Substitutions in a minibinder against an addiction module protein

The surface this binder covered, on an addiction module protein from Pseudomonadota, was a patch of largely hydrophobic β-strands, bordered by an acidic stretch of helix and by loops carrying both basic and nonpolar side chains.

Target sequence: MPYSVNLIIWTPEAQRDRADIWDYISTDNPLAAARMDELFSCAVTKLAAHPMIGRPGKIPGTRELIPHKSYRLVYEIANDTLWILALVHTARQWPLLRNK

Starting binder sequence: MSRAERRRARELRGVRRFFRQAERAIAALGRELRRDPGDAEAEHRLVFYVVRIRAYAAELESSDDPAFRELRRELEEKMERLLRRAEAILRRVR

Computed backbone of the complex, before any changes:
Amino acid sequence: MPYSVNLIIWTPEAQRDRADIWDYISTDNPLAAARMDELFSCAVTKLAAHPMIGRPGKIPGTRELIPHKSYRLVYEIANDTLWILALVHTARQWPLLRNK
Amino acid sequence: MSRAERRRARELRGVRRFFRQAERAIAALGRELRRDPGDAEAEHRLVFYVVRIRAYAAELESSDDPAFRELRRELEEKMERLLRRAEAILRRVR
Repeated sequence: MPYSVNLIIWTPEAQRDRADIWDYISTDNPLAAARMDELFSCAVTKLAAHPMIGRPGKIPGTRELIPHKSYRLVYEIANDTLWILALVHTARQWPLLRNK
Repeated sequence: MSRAERRRARELRGVRRFFRQAERAIAALGRELRRDPGDAEAEHRLVFYVVRIRAYAAELESSDDPAFRELRRELEEKMERLLRRAEAILRRVR
């Protein structure tokens, strides 16, 4: 039987990632920041219902979902809890080293 | 100093700051996981640092910019050490 998760936890570091993305986008376009944040929220809700839709991550036990071309959501399922571990900009553009 | 040079300097400082913070965080999370190997929050926070360090390593490795190439050399041993430490902790508790 498929499982659904009972709890969604954003680690403090993942919460900071999310806030940093908001701040980065909202500097130029507050509406775009809001839409992106809503997209992350919808992605997490979808993961809670269907935790296996992401693909296996590089670190054993983790999985990844790409809710937007510029961001990768790294997560893990443990004991019916969905752990949101990181929100990472695509590899070659993270951190903001390339956003001069 | 040009605007581009100032931005680069800020970015380099940001990367160095992250690695100082990561070193402290991995040490603290390691101590917590020795005290309580079942601390799921500490375990999952440690995974964040492995993810982020690997992302920085890939970025620095692929860069053609001399300043970032120099930073890669500066941080190479630390990156390797922190990854070894964090991954060893994760193997023990997972």

The 94-residue binder made most of its contacts through its second helix. All structures and outcomes here come from computational predictions of the interface, not from measurements. Substitutions always refer to the binder, and each mutant was compared with the working design, meaning the best one up to that point.

Following Y49L and E59F, both in helix 2, the complex was predicted to be far less stable. Binder Y49 had rested against target E13, while binder E59 had touched target R92 and formed a salt bridge with R98. Both polar groups were gone and the mutant had no reliable placement, so the damage could not be apportioned.

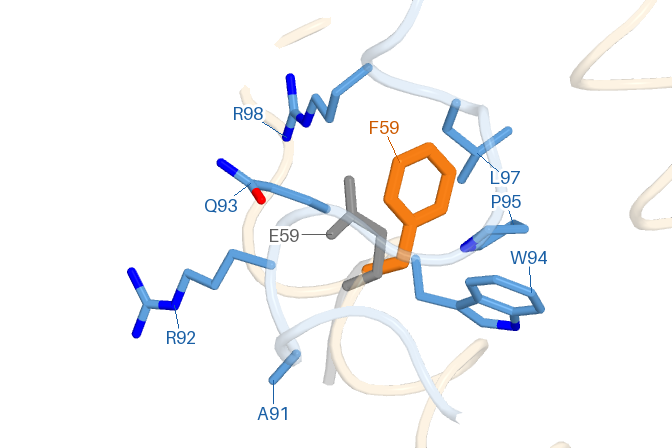
E59F is overlaid on the starting pose near target R92 and R98, with the old side chain gray, the new one orange and target residues blue. Only one of the repeated predictions is pictured each time, with dashes for its possible hydrogen bonds; the text follows the consensus of the predictions, so the two can differ.

The pair R45D and F68A was predicted to hurt binding badly. Binder R45, in helix 2, had lain across target T11, P12 and E13, forming a salt bridge with the last, whereas F68 in helix 3 had no consistent contact. No convincing complex emerged. An aspartate facing E13 would plausibly be repelled, although losing the phenylalanine could also have disturbed the binder's fold.

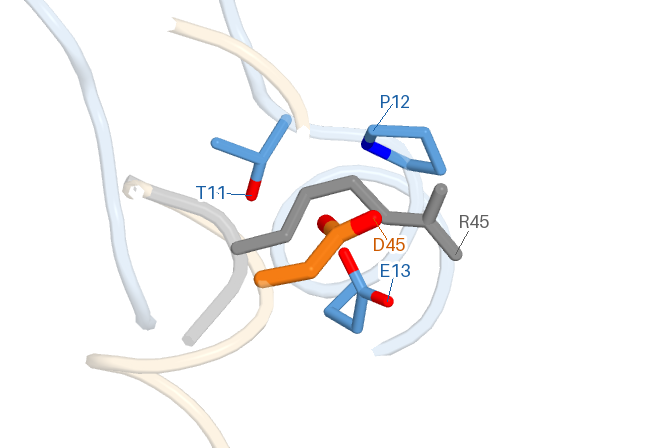
R45D is overlaid on the starting pose beside target T11, P12 and E13.

Relative to the working design, R52I with E59R made a much poorer predicted binder. These helix 2 substitutions removed the binder's side of two salt bridges, from R52 to target D17 and from E59 to target R98. Either loss might explain why the mutant could not be placed with confidence.

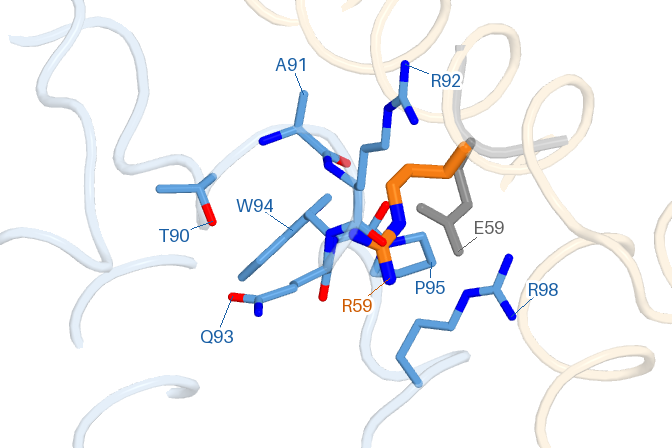
E59R is shown on the starting pose near target R92, P95 and R98.

R45K alone was predicted to weaken binding sharply. Lysine kept the positive charge that had paired with target E13, yet the binding mode became uncertain. Charge alone was evidently insufficient, and I suspect that arginine's reach and flat guanidinium group suited the surface of target T11, P12 and E13.

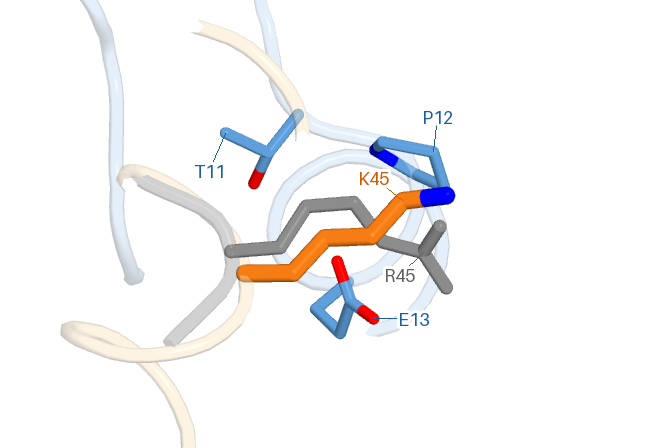
R45K is shown on the starting pose against target T11, P12 and E13.

With H44F and E59R, the modelled complex was much less stable. Binder H44, in helix 2, had sat against target E76, W83 and L85 on the strands and made a hydrogen bond to E76. Phenylalanine cannot make that bond, but the charge reversal near target R98 came with it, and no dependable structure was available to separate the two.

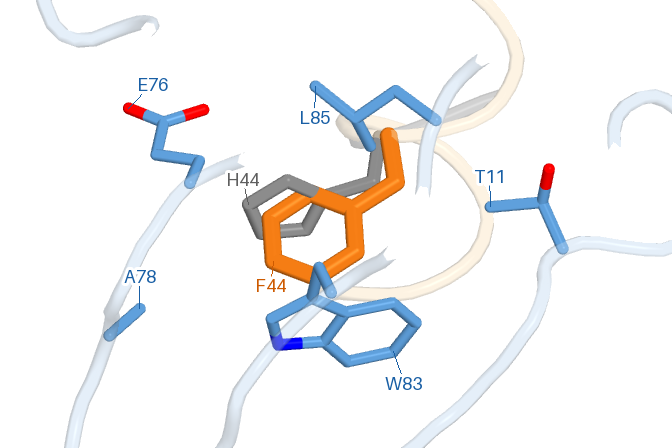
H44F is superimposed on the starting pose among target E76, W83 and L85.

Y49K hurt predicted binding severely. A lysine might have been expected to suit target E13, where the tyrosine had packed, but the binder lost any well-defined position. The ring or its hydroxyl probably offered something that a flexible cation could not replace.

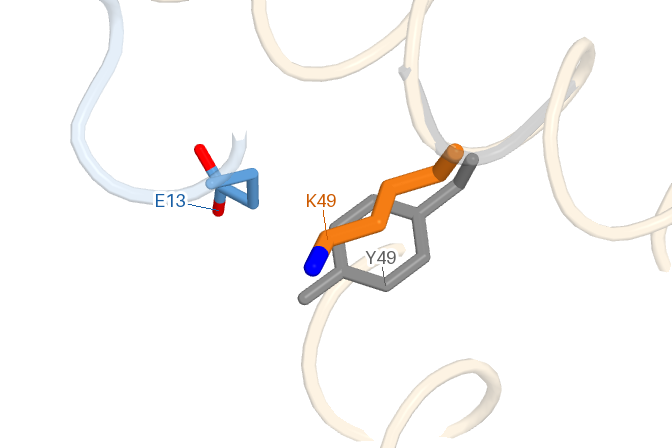
Y49K is superimposed on the starting pose next to target E13.

Together, E11N and F48H made the design a far poorer binder in the prediction. Binder E11, in helix 1, had touched target L97, and F48, in helix 2, had packed against target E13 and A86. One side chain became shorter and the other more polar, but with no trustworthy arrangement to inspect, neither could be singled out.

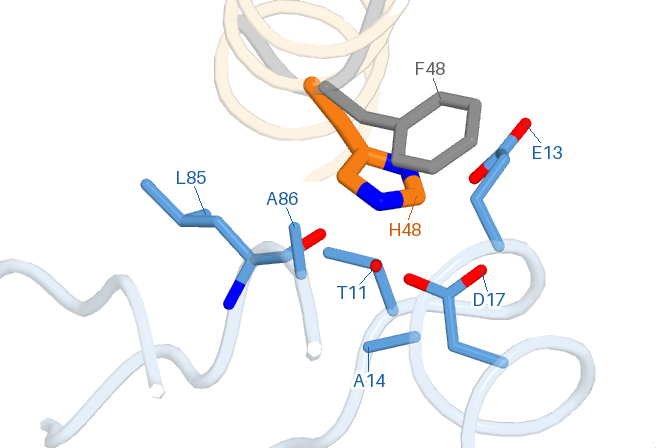
F48H is placed on the starting pose near target E13, L85 and A86.

R7D with E59M was predicted to weaken binding greatly. Binder R7, in helix 1, had only grazed target N99, while methionine at 59 could not keep the salt bridge to target R98. The placement was again uncertain. Every mutant lacking E59 had fared badly, but each carried a second substitution, so the glutamate's own importance remained unproven.

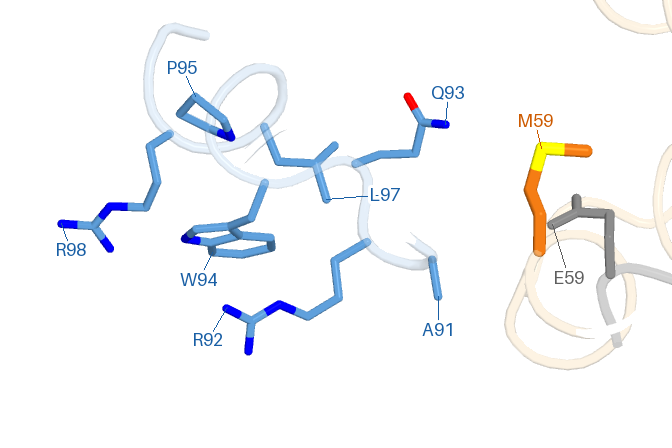
E59M is shown beside the target segment containing R92, P95 and R98.

Following R45H, the complex was computed to be far less stable. Histidine is shorter than arginine and mostly neutral, so it probably could not sustain the salt bridge to target E13. As with lysine, no clear binding mode remained, which strengthened the case for arginine specifically.

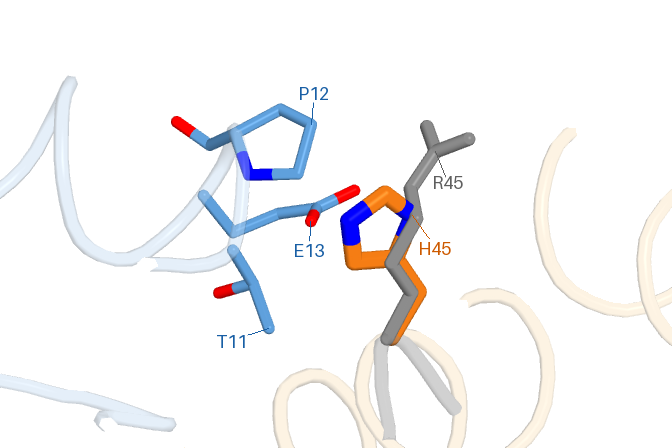
R45H is placed on the starting pose beside target T11, P12 and E13.

V50K, in helix 2, was predicted to do substantial harm to binding. The valine had made a hydrophobic contact with target I59, and the mutant could not be positioned reliably. A positive charge was plausibly unwelcome against that isoleucine, particularly with target K58 next along the loop.

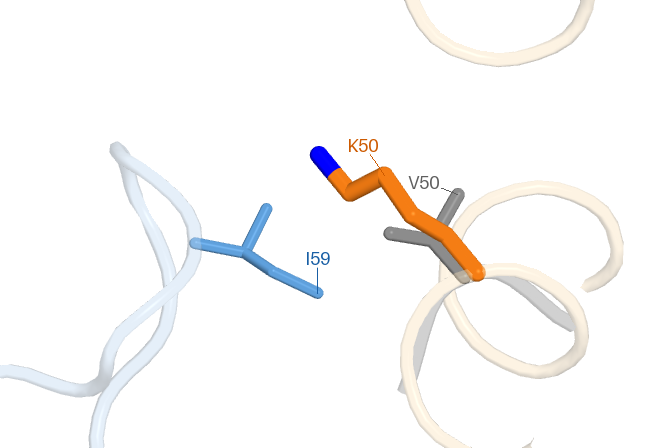
V50K is overlaid on the starting pose next to target I59.

R52I by itself made a much poorer predicted binder. Isoleucine could not replace the salt bridge to target D17, and no credible complex was found. Losing this arginine was therefore costly even with binder E59 intact. The starting sequence remained the working design.

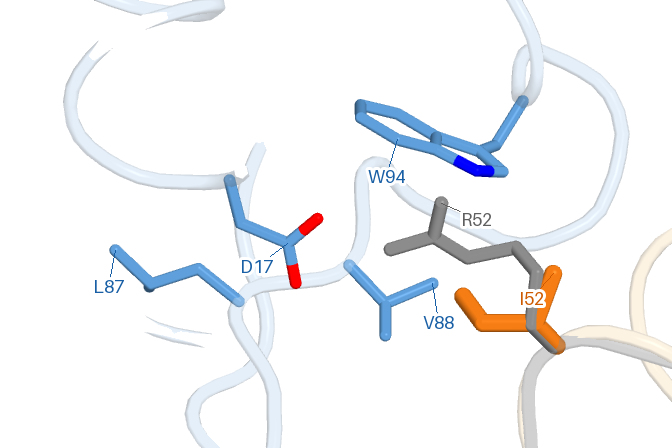
R52I is overlaid on the starting pose near target D17, L87, V88 and W94.

V50Q with A58D, both in helix 2, was predicted to strengthen binding greatly. Binder Q50 kept the contact with target I59, and D58 formed a salt bridge to target K58 where alanine had made no lasting contact. The binder shifted, bringing its R54 against target K58 and its Y56 against target L97. In exchange, binder E11 left L97, E59 lost its salt bridge to target R98, and R94 lost a hydrogen bond to the backbone of target P60.

The new charge pair was an attractive explanation, but neither substitution was tested alone, and the neutral glutamine may have contributed. Both were carried forward in the new working design.

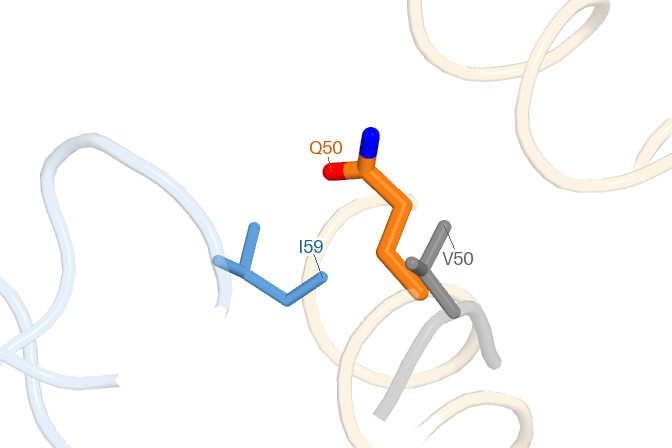
V50Q is shown against target I59.

Once H44N and R45N were added, the predicted complex was far less stable. In the working design, binder H44 still lay against target E76, W83 and L85, and R45 still paired with target E13. Two short, neutral amides presumably covered less surface as well as giving up the salt bridge, and the mutant had no settled orientation.

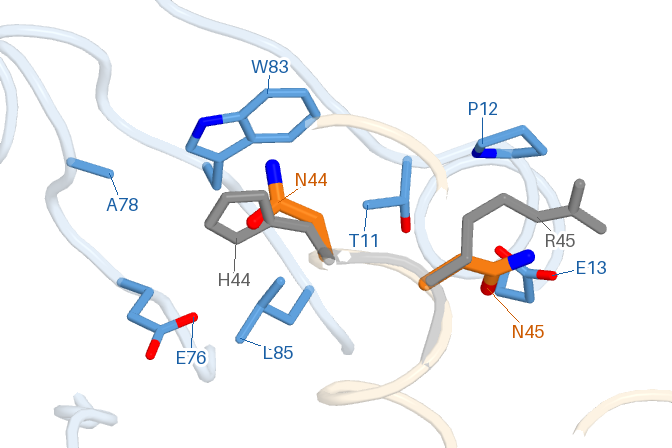
H44N and R45N are overlaid on the working design's pose near target T11, P12, E13, E76, W83 and L85.

D58W hurt predicted binding badly. The tryptophan gave up the salt bridge to target K58 and leaned on target A91 instead. As the binder shifted, its R54 moved from target K58 to I59, its Y56 left target L97, and its R52 lost a hydrogen bond to the backbone of target L87. This supported a role for the aspartate, although tryptophan's bulk may have been disruptive in its own right.

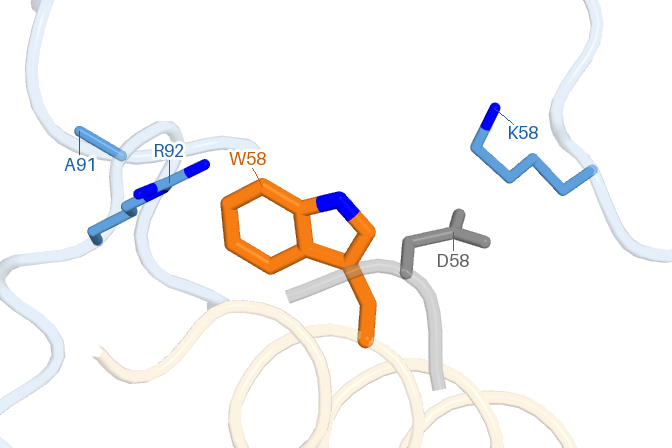
D58W is shown with target K58, A91 and R92.

Compared with the working design, H44Y gave a far poorer predicted binder. Tyrosine kept contact with target W83 and reached A78, but no longer touched E76 or L85. The binder moved, and its Y56 came away from target L97. Most likely the larger ring did not fit where histidine had, a reading consistent with the earlier phenylalanine mutant.

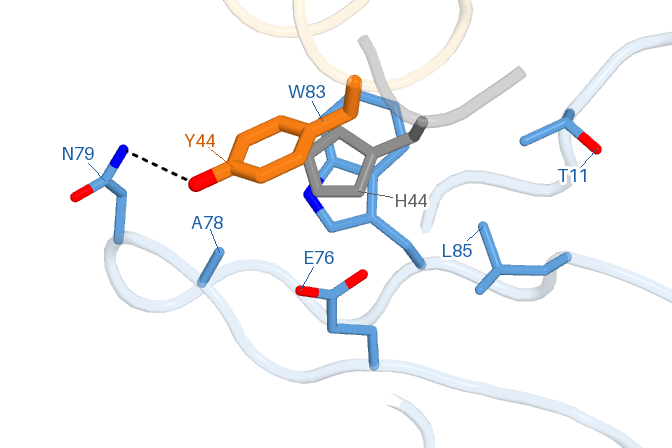
H44Y is shown among target E76, A78, W83 and L85.

F48G was predicted to strengthen binding. The phenylalanine had packed against target E13 and A86, whereas glycine only brushed L85. The binder shifted, however, and its R52 now lay against target E13 and made hydrogen bonds to the backbone of E13 and L85, giving up the one to L87. Removing the ring probably made room for the arginine, which the histidine tried earlier alongside E11N may have been too large to do. The substitution was kept.

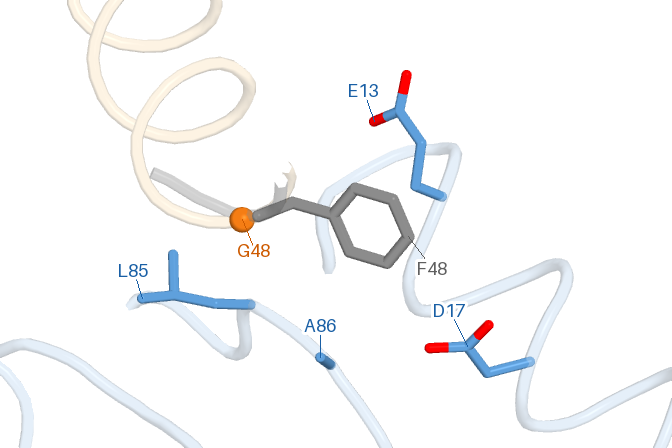
F48G is shown with target E13, D17, L85 and A86.

The best design overall thus carried F48G, V50Q and A58D. It ranked far above the start, and its interface was predicted with confidence.

Final binder sequence: MSRAERRRARELRGVRRFFRQAERAIAALGRELRRDPGDAEAEHRLVGYQVRIRAYADELESSDDPAFRELRRELEEKMERLLRRAEAILRRVR

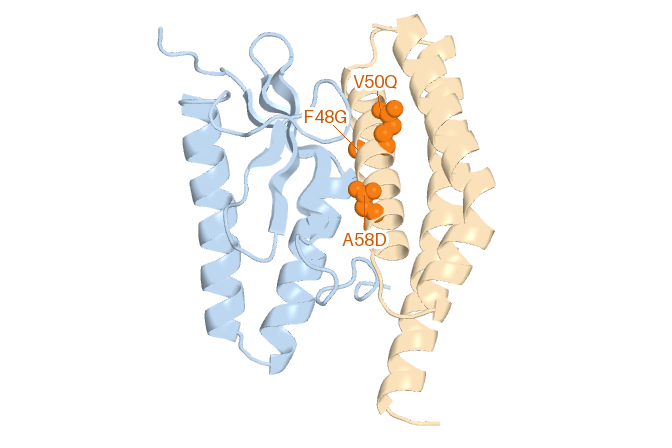
The whole final complex is shown with the target pale blue, the binder pale orange and the substitutions F48G, V50Q and A58D marked by orange spheres.

For this target, the predictions favored a helix with nonpolar contacts on the strands and matched charges around them. Binder A40 and E41 covered target W83, V47 met L85, V51 met I59 and V74, and A55 met V88, although none of these binder positions was varied. Among those tested, the preferences were for histidine at 44 against target E76, W83 and L85, arginines at 45 and 52 for target E13 and D17, and tyrosine at 49, which in the final model also hydrogen-bonded to E13. Glycine was favored at 48, apparently leaving room for binder R52, as was aspartate at 58 facing target K58, in combination with glutamine at 50 against target I59.

The predictions argued against lysine at binder positions 45, 49 and 50, histidine at 45, isoleucine at 52, and larger aromatic side chains at 44 and 58. A suitable charge or extra hydrophobic bulk was not enough by itself, and the shape of each side chain appeared to matter as well.